A nanobody against the RNA-binding protein KhpA

The nanobody covered a surface of KhpA, an RNA-binding protein from Bacillota, where helices, a loop and strands lay side by side, mixing hydrophobic and charged side chains. All structures and binding outcomes here were computed, and none was measured.

Target sequence: MNEIVEYIAKVLVAKPEDVEVITEQNDGIVDIKLLVNSEDMGKVIGKQGKIANSIRSILKACAIKEQKKVNLVIDSK

Starting nanobody: QVQLQESGGGLVQAGGSLRLSCAVSGIIVSKIEMYWYRQAPGKQRELVAIITVSKKTYYADSAKGRFTISRDNTKNTVYLQMDNLKPEDTAVYYCNAQYGLDDYWGQGTQVTVSS

This is the structural model for those sequences.
């Protein structure tokens, strides 16, 4: 799951070297934090928030398949 | 039970200020990304401001330098301070919470800026 988030973020941003994905997993709960350069926040969120919603939709599908609960937080460095 | 309730909209003269509030229940605002959007008549809804879990802020170009997003964790409330308002800022303003993999919306508050 974190590899998908990292791949998508690196494709979208101007500074892919600043992309970091931090994952914690406890008892079937996966907490994912996506960090990007502050100037890239708009690229990951997208106009109208549609890009971030698409990332979350992909994660929902992965979470169902893996029978896990997933959270995603998007923040900047 | 997640509820977002915007307030603080109204009619204001150009150059004036308003502070919008978004009271949140069912989610702790310090643990989620909080957003302000706006939608003018006949236009698509657009992002205005973001406050992240770490309290970092992001603004659309149209809002930068004039609007300030903030949050009060003790009141579980997010604010949008809008200064130097222009007629182009006339819209319904919505707060939005992104929690887990779901999003939640308030009903919106009308802001009208007259010249």
């Amino acid at each position: 799951m974190n590899e998908i988030v990292e791949y998508i973020a690196k494709v979208l941003v101007a500074k892919p070297e600043d992309v970091e994905v931090i994952t914690e997993q406890n008892d079937g709960i996966v907490d994912i934090k996506l960090l990007v350069n502050s100037e890239d926040m708009g690229k990951v969120i997208g106009k109208q928030g549609k890009i971030a919603n698409s990332i979350r939709s992909i994660l929902k599908a992965c979470a169902i398949k893996e029978q896990k609960k997933v959270n995603l937080v998007i923040d900047s460095k | 039970q997640v509820q977002l309730q915007e307030s603080g909209g109204g009619l204001v003269q150009a150059g004036g200020s308003l502070r919008l509030s978004c009271a949140v229940s069912g989610i702790i605002v310090s643990k989620i990304e909080m957003y302000w959007y706006r939608q003018a008549p006949g236009k698509q809804r657009e992002l205005v401001a973001i406050i992240t879990v770490s309290k970092k802020t992001y603004y659309a170009d149209s809002a930068k330098g004039r609007f300030t997003i903030s949050r009060d964790n003790t009141k579980n409330t997010v604010y949008l301070q809008m200064d130097n308002l222009k007629p182009e800022d006339t819209a319904v303003y919505y707060c939005n919470a992104q929690y887990g993999l779901d999003d939640y919306w308030g009903q919106g508050t009308q802001v009208t800026v007259s010249s």

Residues were numbered sequentially along each chain, without an antibody scheme. Each trial was compared with the working design, the best one so far.

The first trial changed the binder's glycine 100 to leucine and aspartate 102 to glutamate, both in CDR3. Gly100 had only grazed the target, while Asp102 formed a salt bridge with the target's Lys60. The computed effect on binding was strongly positive, and both edits were carried forward. Leu100 packed against the target's Ile29 and made a backbone hydrogen bond to Asn71, whose side the binder's Tyr99 now also reached. Glu102 kept the salt bridge. A better fit along the strands may explain the gain, but neither edit was tested alone.

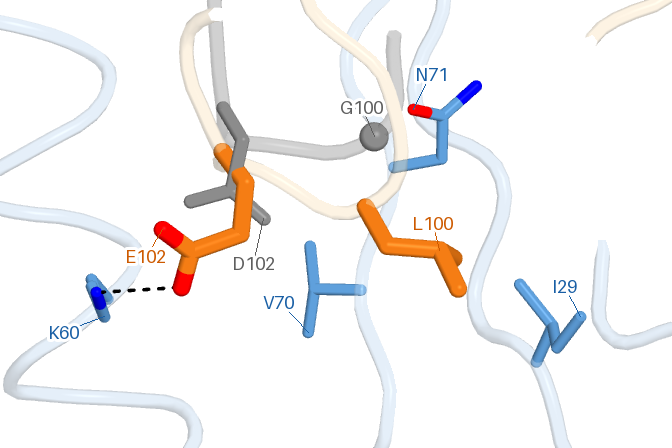
Glycine 100 to leucine and aspartate 102 to glutamate, with old side chains gray, new ones orange, and the target's Ile29, Lys60, Val70 and Asn71 blue. Each close-up shows one of several predicted models, with close polar atoms joined by dashes; the text follows the consensus of the predictions, so the two can differ.

The second trial changed glutamate 33 to arginine in CDR1. Glu33 had formed a salt bridge with the target's Arg56, packed against Ile74 and hydrogen-bonded to its backbone. The variant was predicted to grip far worse. Arg33 kept only the packing, and the reversed charge was probably unwelcome near Arg56.

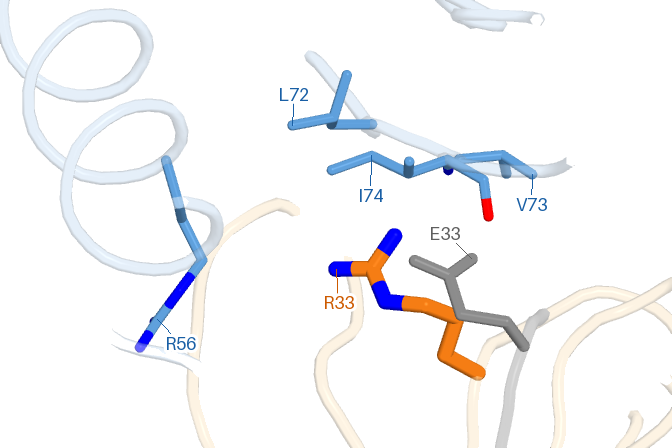
Glutamate 33 to arginine, near the target's Arg56 and Ile74.

The third trial changed the same glutamate 33 to threonine. For predicted binding, this was very harmful. Thr33 preserved the hydrogen bond to the target's Ile74 but lost the packing and salt bridge. Since a neutral residue also fared badly, the missing acid probably mattered beyond any repulsion.

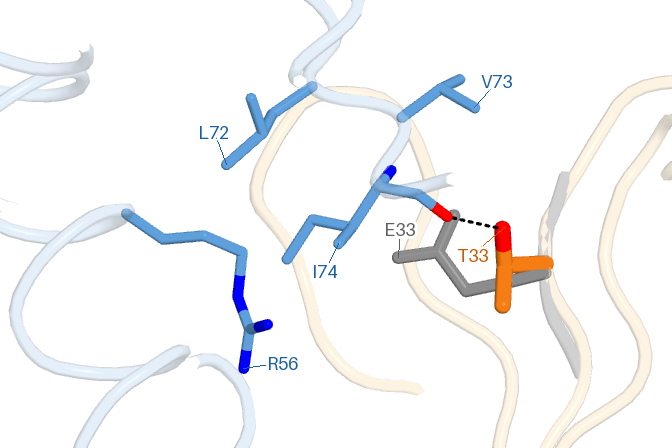
Glutamate 33 to threonine, near the target's Arg56 and Ile74.

The fourth trial changed lysine 56 to asparagine and tyrosine 58 to glutamine in CDR2. Lys56 had hydrogen-bonded to the backbone of the target's Ser76 and Lys77, and Tyr58 had rested on Met41 and Gly42. Expected binding was on par with the working design, which stayed. Asn56 bonded to the target's Asp75 and Ser76, while Gln58 reached the Ser38 backbone and Met41, apparently an even trade.

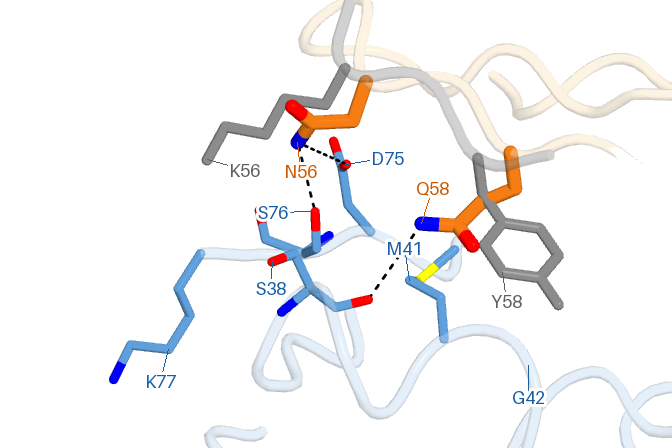
Lysine 56 to asparagine and tyrosine 58 to glutamine, with the target's Ser38, Met41, Asp75 and Ser76.

The fifth trial changed lysine 56 to serine and leucine 101 to tyrosine. Lys56 had bonded to the target's chain end, and Leu101 had nestled among the target's Arg56, Leu59, Lys60 and Val70. The variant was predicted to rank far below the working design. Ser56 bonded to the target's Ser76, while Tyr101 shifted toward Lys68 and Lys69, and the binder's Glu102 lost its salt bridge. The ring may have been too bulky for the leucine's niche, although the edits were not separated.

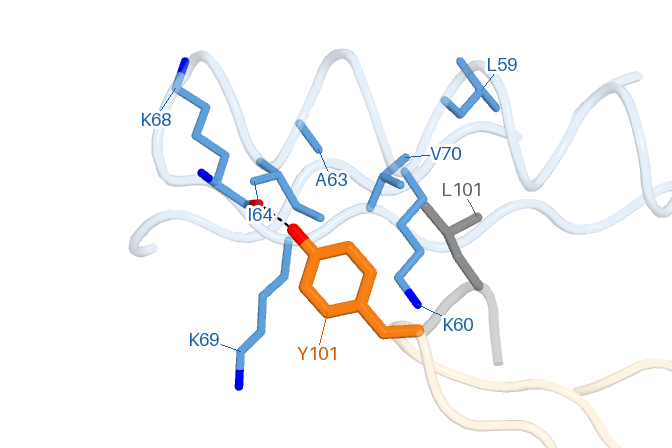
Leucine 101 to tyrosine, with the target's Leu59, Lys60, Lys68, Lys69 and Val70.

The sixth trial changed tyrosine 35 to valine in CDR1 and tyrosine 99 to alanine in CDR3. The rings had lain against the target's Ile45 and Asn71, respectively. Predicted affinity was greatly reduced. Val35 made no lasting contact and Ala99 only brushed Asn71, so lost packing at either or both sites was the likely cause.

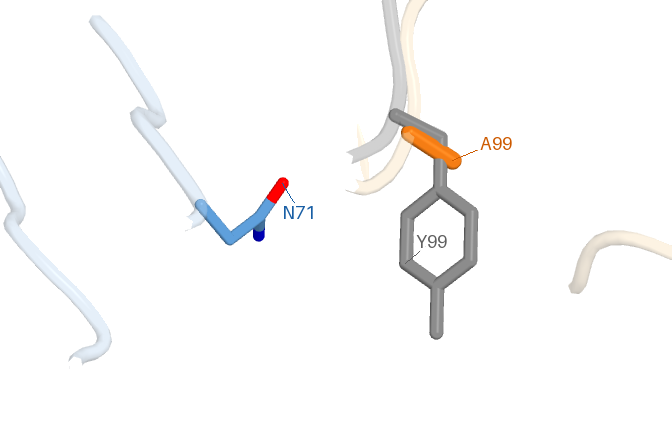
Tyrosine 99 to alanine, beside the target's Asn71.

The seventh trial changed glutamate 33, the partner of the target's Arg56 and Ile74, to phenylalanine. The computed effect was strongly negative. The complex could not be modelled reliably, leaving the new contacts unknown, but the result again suggested a need for the acid.

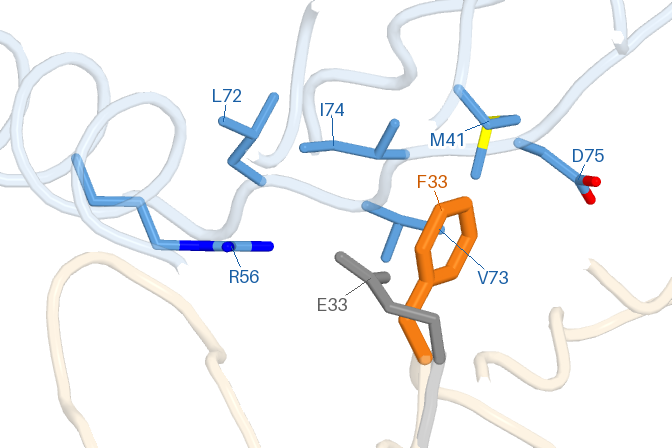
Glutamate 33 to phenylalanine, laid onto the earlier design's pose near the target's Arg56 and Ile74.

The eighth trial changed leucine 100 to threonine. Leu100 had touched the target's Ile29 and bonded through its backbone to Asn71. The variant was predicted to grip about as well and was not kept. Thr100 leaned on the target's Lys69 instead and retained the backbone bond, which perhaps mattered more than the side chain.

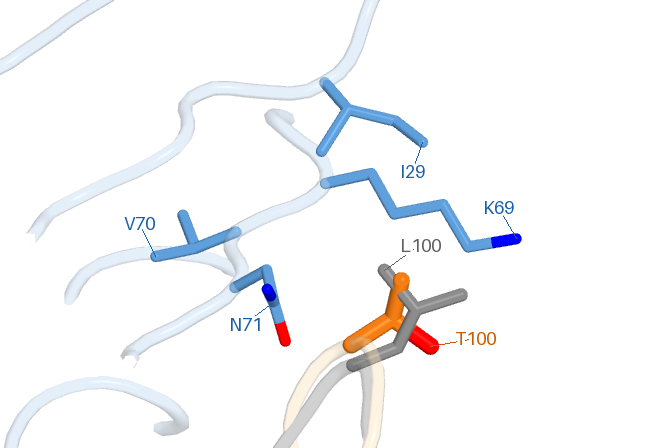
Leucine 100 to threonine, with the target's Ile29, Lys69 and Asn71.

The ninth trial changed leucine 100 to isoleucine and aspartate 103 to glutamate. Leu100 had met the target's Ile29 and Asn71, while Asp103 scarcely reached Asn53. For predicted binding the pair was inconsequential, and it was set aside. Ile100 kept the leucine's contacts and added the target's Lys69, and Glu103 remained peripheral, so the chemistry changed little.

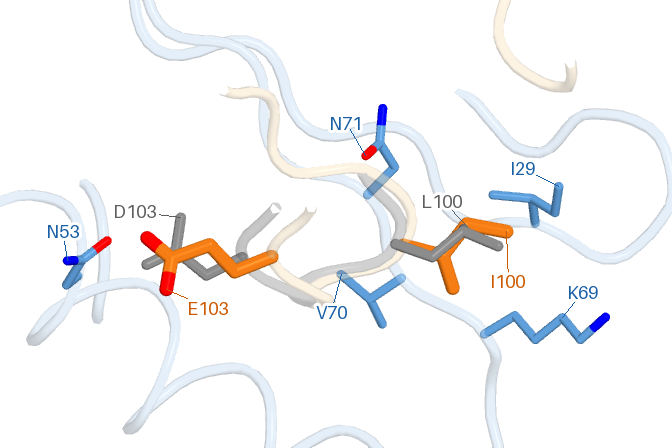
Leucine 100 to isoleucine and aspartate 103 to glutamate, with the target's Ile29, Asn53, Lys69 and Asn71.

The tenth trial changed threonine 52 to arginine and tyrosine 58 to glutamine in CDR2. Thr52 had packed against and hydrogen-bonded to the target's Asp75, and Tyr58 had covered Met41 and Gly42. Expected binding was weaker than the working design's. Arg52 reached the target's Met41, Ile45 and Ile74 but brought positive charge close to Arg56, while Gln58 made little contact. Repulsion, lost packing or both could have been responsible.

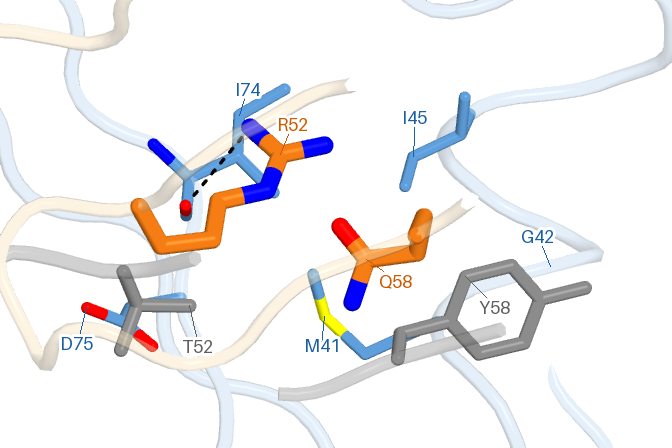
Threonine 52 to arginine and tyrosine 58 to glutamine, with the target's Met41, Ile45, Ile74 and Asp75.

The eleventh trial changed glutamine 98 to tryptophan in CDR3. Gln98 had lain against the target's Arg56 and hydrogen-bonded to it. The variant was predicted to rank alongside the working design, which stood. Trp98 packed on the target's Arg56 and Asn53 and bonded to the latter, seemingly making up for the lost bond.

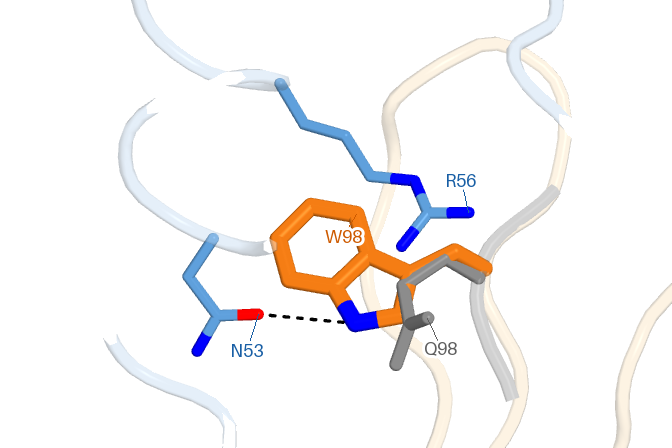
Glutamine 98 to tryptophan, with the target's Asn53 and Arg56.

The twelfth trial changed threonine 52, the neighbor of the target's Asp75, to phenylalanine. Predicted affinity improved, and the edit joined the working design. Phe52 gave up the hydrogen bond but packed against the target's Met41, Ile45 and Asp75, and the binder's Tyr35 gained a bond to Arg56. The ring probably covered the hydrophobic patch that arginine had reached, without bringing a charge.

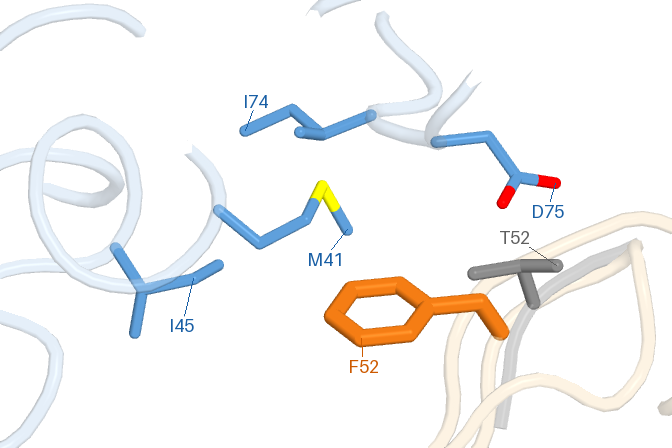
Threonine 52 to phenylalanine, with the target's Met41, Ile45, Ile74 and Asp75.

The thirteenth trial changed serine 54 to proline in CDR2. Ser54 had hydrogen-bonded to the target's Asp75 through both backbone and side chain. The computed effect was strongly negative. Pro54 hardly met Asp75, probably because proline has neither a hydroxyl nor a backbone NH to offer a carboxylate; it may also have distorted the loop.

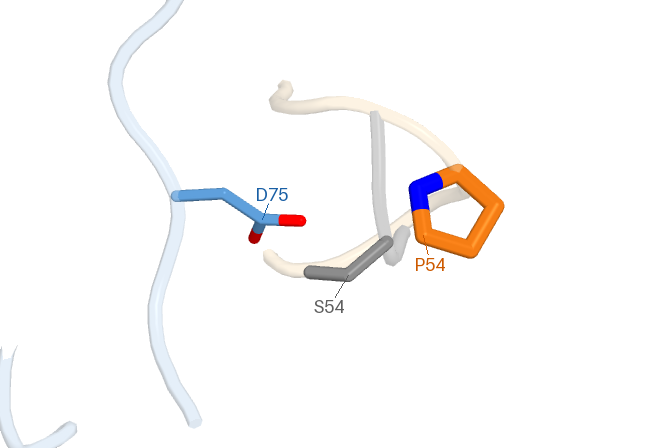
Serine 54 to proline, beside the target's Asp75.

The fourteenth trial changed tyrosine 58 to leucine. By then Tyr58 rested only on the target's Gly42. The variant was predicted to grip better and became the working design. Leu58 packed against the target's Met41, plausibly a better hydrophobic match alongside the binder's Phe52.

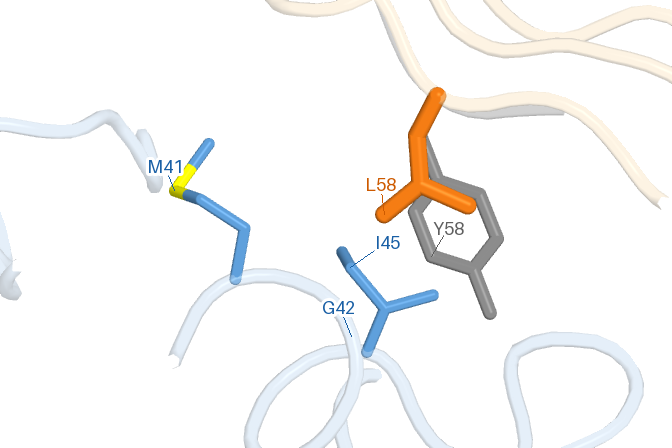
Tyrosine 58 to leucine, with the target's Met41, Gly42 and Ile45.

The fifteenth trial changed lysine 56 to tyrosine. Lys56 now simply lay against the target's Ser76. For predicted binding the edit made little difference, and it was not adopted. Tyr56 packed on the target's Ser38 and Met41 and bonded to the Ser38 backbone; these contacts did not explain the lack of gain.

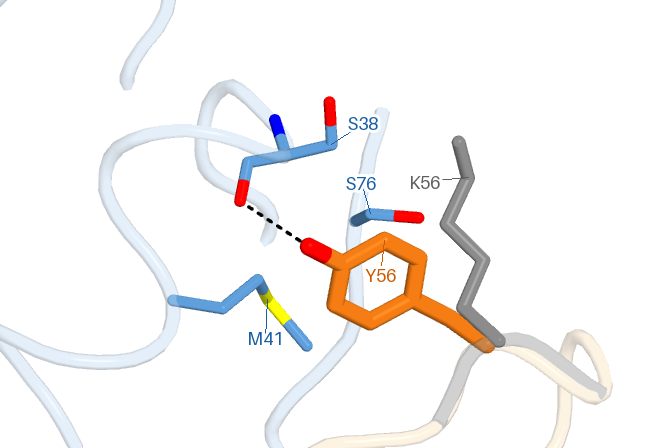
Lysine 56 to tyrosine, with the target's Ser38, Met41 and Ser76.

The sixteenth trial changed lysine 31 to arginine in CDR1. Lys31 had only skimmed the target's Val73. Expected binding matched the working design's, and lysine stayed. Arg31 was equally remote, so the exchange probably had little to act on.

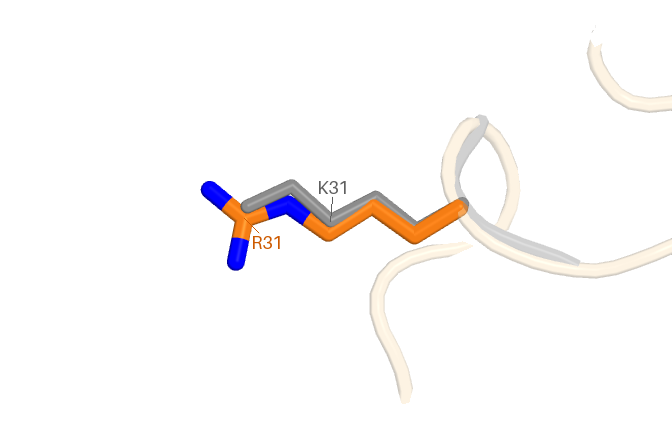
Lysine 31 to arginine, with no target residue close enough to be drawn.

The best design overall came from the fourteenth trial and carried Phe52, Leu58, Leu100 and Glu102. Its interface was modelled with confidence, and it was predicted to bind far better than the starting nanobody.

Final sequence: QVQLQESGGGLVQAGGSLRLSCAVSGIIVSKIEMYWYRQAPGKQRELVAIIFVSKKTLYADSAKGRFTISRDNTKNTVYLQMDNLKPEDTAVYYCNAQYLLEDYWGQGTQVTVSS

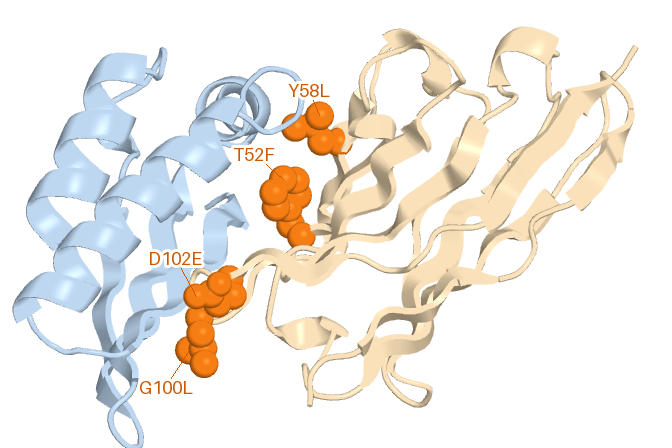
The final complex, with the target pale blue, the binder pale orange and the changed side chains as orange spheres.

The predictions favored acids facing the target's basic helix: the binder's Glu33 against Arg56 and, less directly tested, an acid at 102 against Lys60. They favored hydrophobic Phe52 and Leu58 over the target's Met41 region, and hydrogen-bond donors at binder position 54 for Asp75. At binder position 100, leucine, isoleucine and threonine all served, each keeping the backbone bond to the target's Asn71, while positions 31, 56, 98 and 103 tolerated some change. The clearest things to avoid were loss of the acid at 33 and proline at 54. Paired edits also cautioned against arginine at 52, tyrosine in place of Leu101, and shrinking Tyr35 and Tyr99 together.